The target is an iron-sulfur cluster biosynthesis family protein from Pseudomonadota.

Target sequence: MNNAKLVIPNCNEFMSIYGFDCEIDDAIQTVKFVNGDERVTLSFDLTVNSVRFLFYRKDCIVVDLYLEGLSELYLDENGNYLSFKFSNGLHILIKLYPQINITGTTLL

Starting minibinder sequence: MKRIPADLKAELIDRSTVRIFVNGEELSADDPRLDDVFVDGDDLYVDIDDSVPDGDELLIRVRFKFGGFAFRQKIARPN

The predicted pose of the binder on its target:
Amino acid sequence: MNNAKLVIPNCNEFMSIYGFDCEIDDAIQTVKFVNGDERVTLSFDLTVNSVRFLFYRKDCIVVDLYLEGLSELYLDENGNYLSFKFSNGLHILIKLYPQINITGTTLL
Amino acid sequence: MKRIPADLKAELIDRSTVRIFVNGEELSADDPRLDDVFVDGDDLYVDIDDSVPDGDELLIRVRFKFGGFAFRQKIARPN
Repeated sequence: MNNAKLVIPNCNEFMSIYGFDCEIDDAIQTVKFVNGDERVTLSFDLTVNSVRFLFYRKDCIVVDLYLEGLSELYLDENGNYLSFKFSNGLHILIKLYPQINITGTTLL
Repeated sequence: MKRIPADLKAELIDRSTVRIFVNGEELSADDPRLDDVFVDGDDLYVDIDDSVPDGDELLIRVRFKFGGFAFRQKIARPN
């Protein structure tokens, strides 16, 4: 057995760990989180391992990421952050508290 | 020429901040792999020369006029 496969956590896992609103429509799994006037939406295309991340502050878009090649997704058991690794070596960290903050080694 | 829609509305972005990368290497404005960066209708497009192989990683980074940024990572595909 030498295959490693990415498995996107189901909606119940996102709800249980983070309290995210989560739904699947036409192979797109979307999770949403609101903290005060900040919102983040993650959209996973389950057929091609892509993720789109939208971050809003006061209803104005601040960050819009579209990334292909998602290879690993880690959900912090305490619900404080998520981390994403991509096949090209890109690593994205999303902190949810106290305010939403996104970091990545190549985004700047 | 491969035409890459960035899926970004030109009215929201600062075009002077567009940066283009192929496999992590930033392309200067006069790089022969970069044919054009332009707006058609409401949207931003990037034309990449056919010398960039299919399967290469394309990255487009740009800032919004209001602060913040957009980032697009796409795999080059045949026309």

Nothing here is measured; every structure and every effect on binding is a prediction.

If F66N is introduced, the predicted verdict for binding is a large improvement. The binder's F66 sits in a loop and makes no lasting contact with the target, whereas asparagine hydrogen-bonds to the backbone of target I61. A small polar side chain probably suits this backbone better than a ring that cannot form such a bond. This candidate becomes the parent sequence, on which further swaps are made.

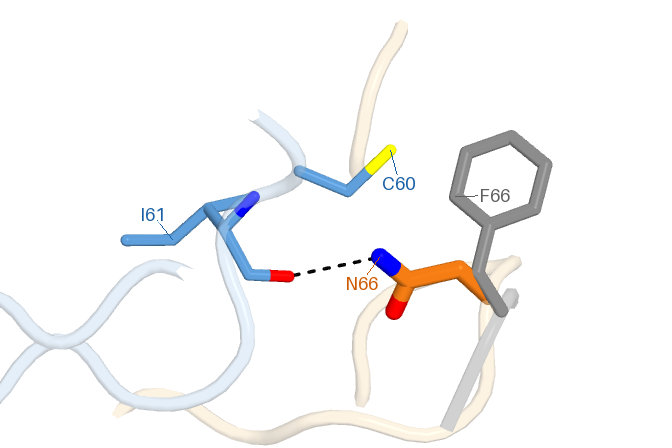
F66N beside target C60 and I61, with the old side chain in gray, the new one in orange and target residues in blue. Dashes in these pictures mark polar contacts in a single prediction; a bond that most other predictions lack is treated as absent in the text.

If the binder is given L12I/R77L, it is expected to bind far worse, so the parent sequence stays. Both are loop positions: L12 only grazes target I61, while R77 forms a salt bridge with target E68. Leucine cannot keep that charge pairing, but the candidate has no reliable docking arrangement to inspect, and neither swap can be blamed alone.

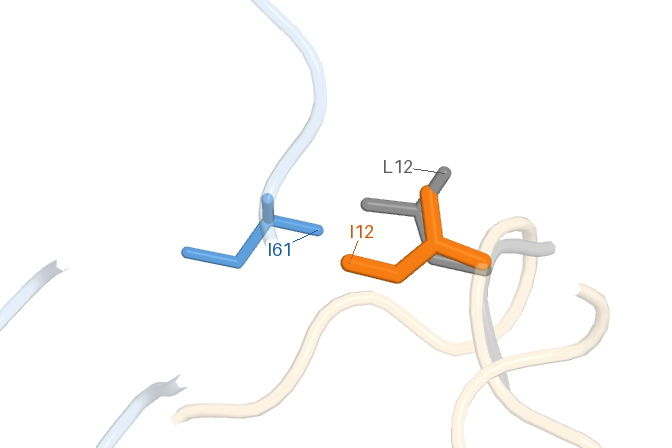
L12I near target I61, overlaid on the parent's pose.

In the presence of E57Y/F69L, modelled binding appears enhanced. On binder strand 5, E57 touches and hydrogen-bonds to target N88; tyrosine lies against target G69 and N88 and bonds to S87. On strand 6, leucine keeps the backbone hydrogen bonds to target V62 and D64 but gives up the ring's contacts with V63 and L65. Tyrosine's broader reach may help, though the swaps are not tested separately and other contacts shift too. Both are carried forward.

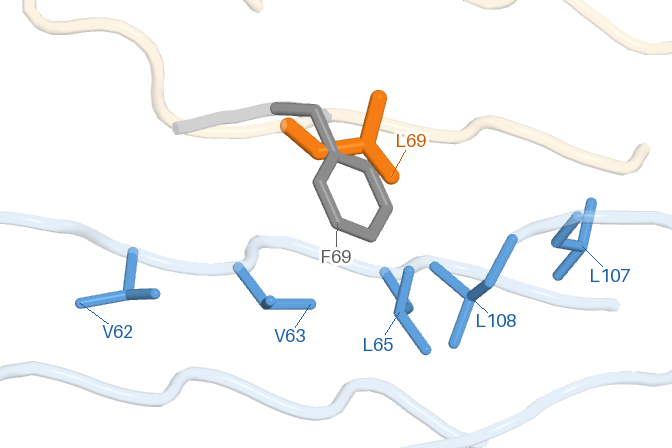
F69L among target V62, V63, L65, L107 and L108.

Assessed for binding, Y57H/K74R is predicted to be far weaker than the parent sequence and is dropped. In the parent, Y57 meets target G69, S87 and N88, and K74 on strand 6 rests against target Y66 and E68. Histidine shrinks one side chain and arginine enlarges the other, but with no dependable placement on the target, the cause stays unclear.

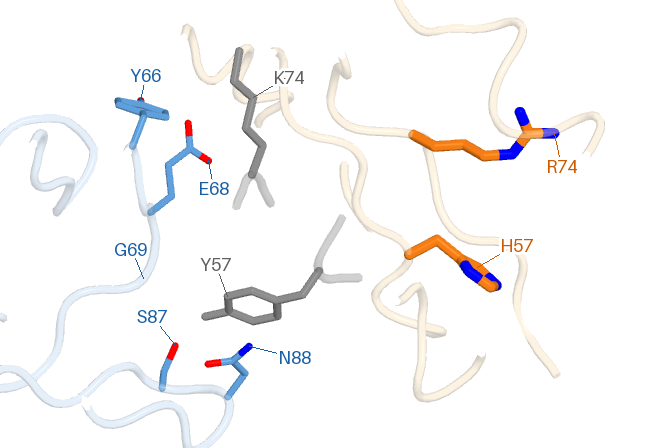
Y57H/K74R overlaid on the parent's pose, with target Y66, E68, G69, S87 and N88.

Introducing F71I brings a computed improvement in binding. This strand 6 residue pairs its backbone with target D64 and Y66 and touches target L65, both before and after the swap. Its other contact moves from target L107 to L108. Isoleucine favors strands, and its compact, branched shape may fit this hydrophobic patch better. F71I joins the parent sequence.

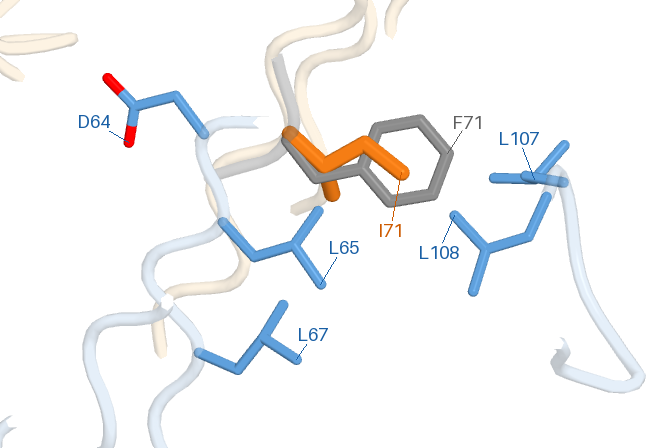
F71I with target D64, L65, L67, L107 and L108.

Given L59F, the binder is expected to bind about as well as before, and the swap is not kept. L59 on strand 5 leans on target L107, while phenylalanine finds no consistent partner. Binder Y57 also stops packing against target S87. These losses seem tolerable, but the extra bulk buys nothing.

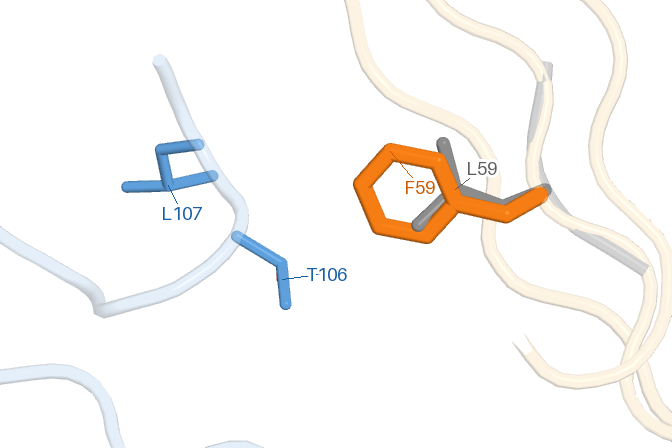
L59F beside target T106 and L107.

With F64K/I71Y present, predicted binding is greatly diminished, and the parent sequence stands. F64 on strand 5 normally covers target I61 and D64, and binder I71 meets target L65 and L108. The candidate cannot be placed with confidence. A charge replacing one ring, or a new ring crowding the other site, could each be responsible.

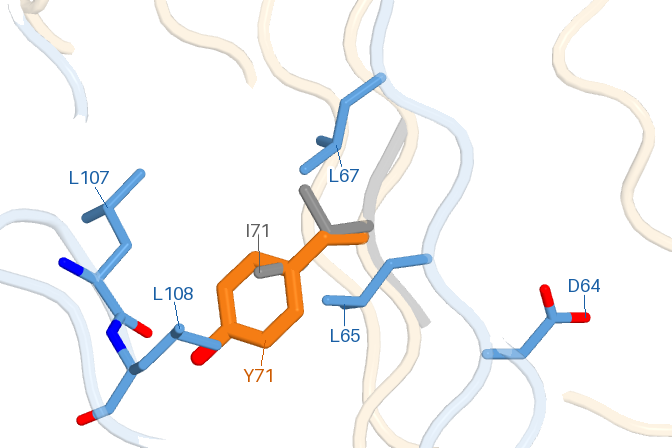
I71Y overlaid on the parent's pose, with target D64, L65, L67, L107 and L108.

The R61F candidate is computed to bind much less strongly than the parent sequence and is set aside. R61 on strand 5 lies against target L107 and hydrogen-bonds to its backbone. Phenylalanine holds no stable contact, and the binder docks differently. Arginine's long reach and hydrogen-bonding tip probably help fix the binder's orientation.

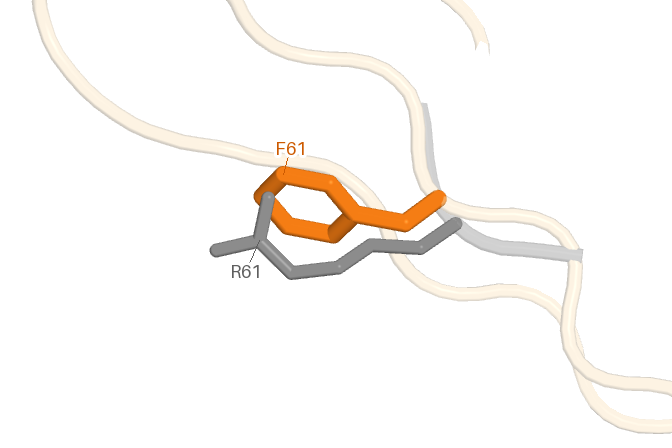
R61F, with the parent binder overlaid on the candidate's pose.

If F64V is introduced, the forecast for binding is a large impairment, so F64 stays. Valine loses the ring's contacts with target I61 and D64. The binder shifts, its F21 and L59 let go of target L107, and its Y57 loses packing against target S87. Valine is hydrophobic too, but seems too short to support this part of the interface.

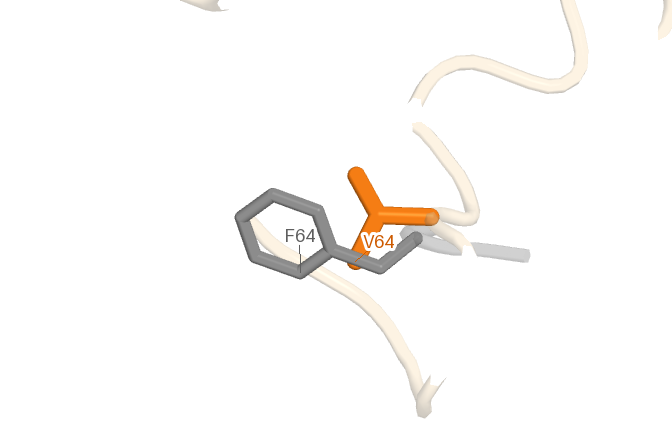
F64V, with the parent binder overlaid on the candidate's pose.

A binder given Q73I is predicted to bind worse, and the swap is discarded. Either residue on strand 6 pairs its backbone with target Y66 and E68 and touches L67. Only glutamine adds side-chain hydrogen bonds to target N88 and the E68 backbone. Losing them apparently outweighs a bond gained between binder Y57 and target S87.

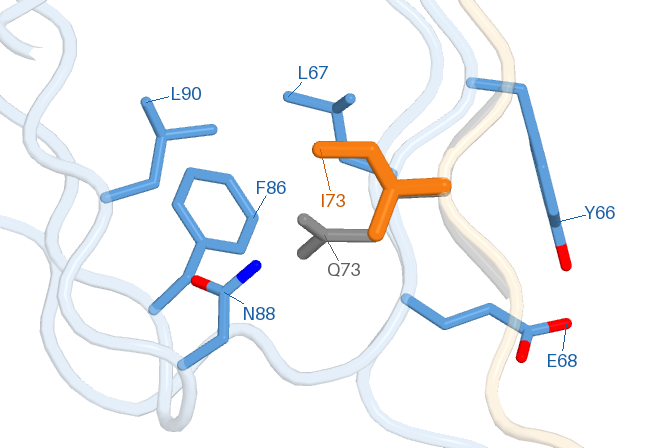
Q73I among target Y66, L67, E68, F86, N88 and L90.

In the presence of R77Q, modelled binding appears essentially unaffected. The binder's loop arginine forms a salt bridge with target E68, while glutamine makes no persistent contact. That bridge seems to contribute little, as is common for charge pairs exposed to water. The parent sequence retains R77.

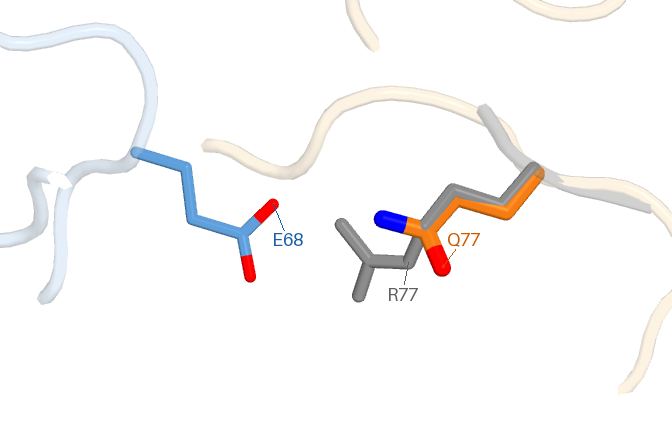
R77Q beside target E68.

For L69F/I71R, binding is predicted to be far weaker than for the parent sequence, which is kept. In the parent, both strand 6 residues touch target L108, and I71 also meets target L65. No trustworthy bound arrangement emerges for the candidate. Burying arginine's charge among leucines is a plausible cost, although the swap at 69 may contribute.

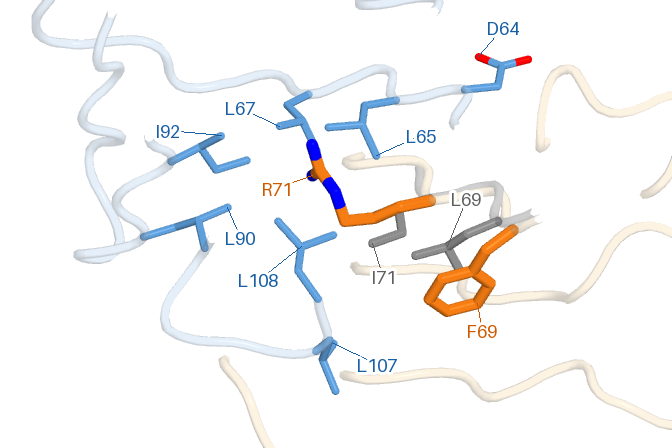
L69F/I71R overlaid on the parent's pose, with target D64, L65, L67, L90, I92, L107 and L108.

Introducing A70W impairs computed binding, so alanine remains. A70 on strand 6 only brushes target D64, and tryptophan makes fuller contact with it. However, binder F21 and L59 lose target L107, and binder I71 loses target L108. The large ring may win its local contact at the expense of hydrophobic packing elsewhere.

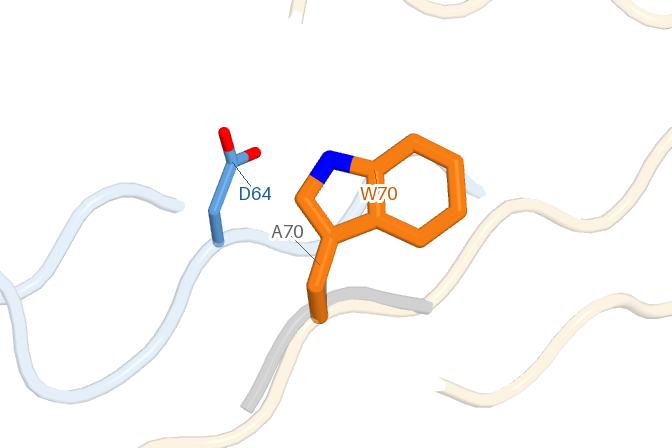
A70W beside target D64.

If the binder receives K74R/I75V, it is expected to bind much the same, and neither swap is adopted. On strand 6, arginine keeps lysine's contacts with target Y66 and E68 and adds a salt bridge to E68. Valine keeps the backbone hydrogen bond to E68 but loses isoleucine's packing there. Binder D7 also gains a salt bridge with target R52. The gains and losses may cancel, or each may matter little.

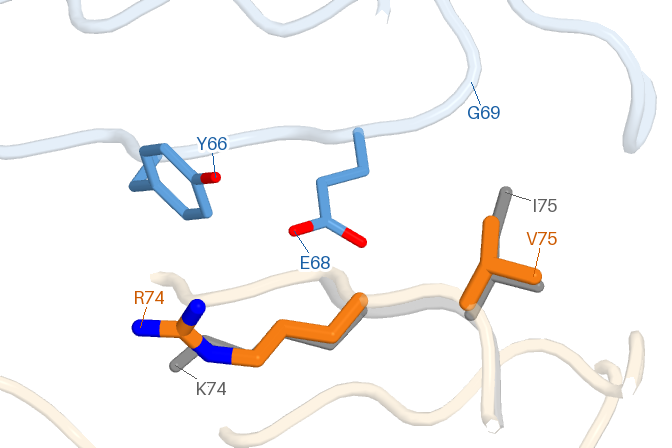
K74R/I75V with target Y66, E68 and G69.

With F21I/F64V present, predicted binding is sharply diminished, and the pair is dropped. The swaps remove two binder rings: F21 on strand 2, which touches target L107, and F64, which covers target I61 and D64. The candidate has no convincing bound position. Since F64V alone causes a large predicted loss, it could account for this result without F21I.

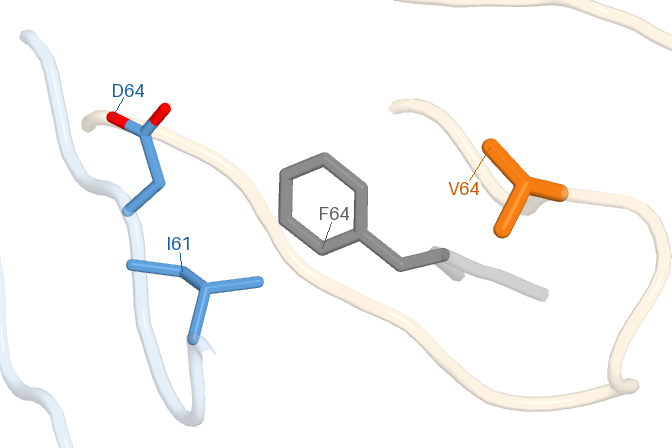
F64V overlaid on the parent's pose, with target I61 and D64.

The F21M candidate is modelled to bind about as strongly as the parent sequence, which stays in place. Methionine does not hold the ring's contact with target L107, and binder I71 loses target L108. Meanwhile, binder D7 gains a salt bridge to target R52, and binder Y57 trades packing for a hydrogen bond at target S87. A ring at 21 appears dispensable.

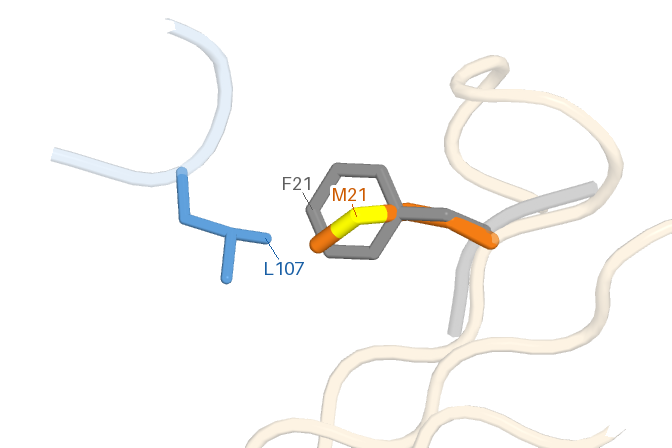
F21M beside target L107.

If Y57H is introduced alone, the predicted verdict is impaired binding, so tyrosine is retained. Histidine still touches target S87 and N88 and hydrogen-bonds to S87, but no longer reaches G69. Binder F21, L59 and I71 also lose their contacts with target L107 or L108. The larger tyrosine may help seat the binder as a whole.

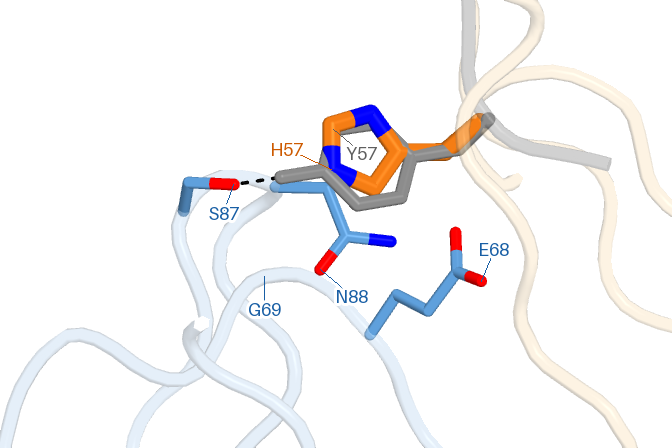
Y57H with target E68, G69, S87 and N88.

Given A70S/Q73I, the binder is expected to bind far worse, and the parent sequence is unchanged. Binder A70 hardly meets target D64, whereas the side chain of binder Q73 bonds to target N88 and the E68 backbone. Q73I is already unfavorable alone, but this candidate cannot be docked reliably, so contacts do not explain the larger drop.

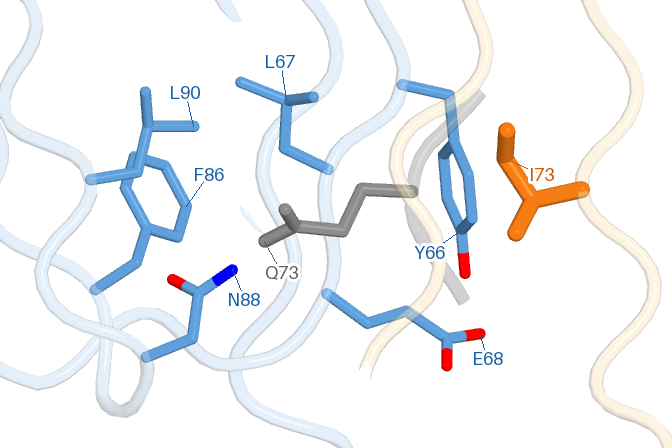
Q73I overlaid on the parent's pose, with target Y66, L67, E68, F86, N88 and L90.

The best design in the series carries E57Y/F66N/F69L/F71I. It is predicted to bind far better than the starting sequence, and its interface is modelled with confidence.

Final sequence: MKRIPADLKAELIDRSTVRIFVNGEELSADDPRLDDVFVDGDDLYVDIDDSVPDGDYLLIRVRFKNGGLAIRQKIARPN

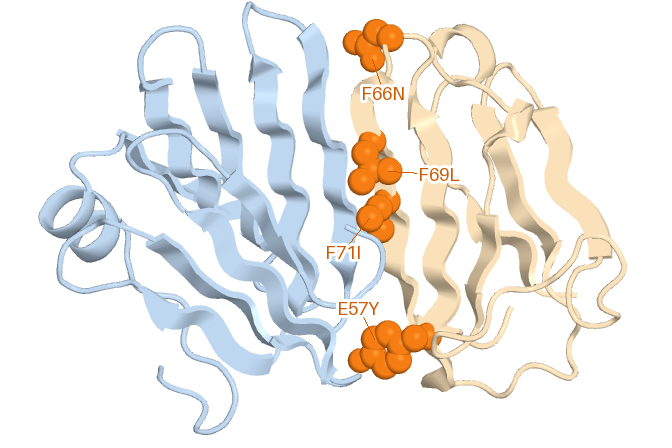
The final complex, with the target in pale blue, the binder in pale orange and the side chains that differ from the start as orange spheres.

For this target, the predictions favor a binder that pairs strand to strand, with the backbone of binder positions 69, 71 and 73 hydrogen-bonded to target V62, D64, Y66 and E68. Along that strand, they favor a compact hydrophobic isoleucine at 71 and a hydrogen-bonding glutamine at 73, and prefer alanine to tryptophan at 70. Leucine at 69 is compatible, though never tested alone. Around the strand, the binder does best with tyrosine at 57 against target G69, S87 and N88, arginine at 61 reaching the backbone of target L107, a large ring at 64 over target I61, and asparagine at 66 bonding to that residue's backbone.

Binder positions 21, 59, 74, 75 and 77 look more forgiving, and extra salt bridges bring no clear predicted gain. The predictions argue against shrinking the rings at 57 or 64, replacing the hydrogen-bonding side chains at 61 or 73 with hydrophobic ones, and adding bulk at 70. They also caution against a charge at 64 or 71, although that evidence comes only from paired swaps.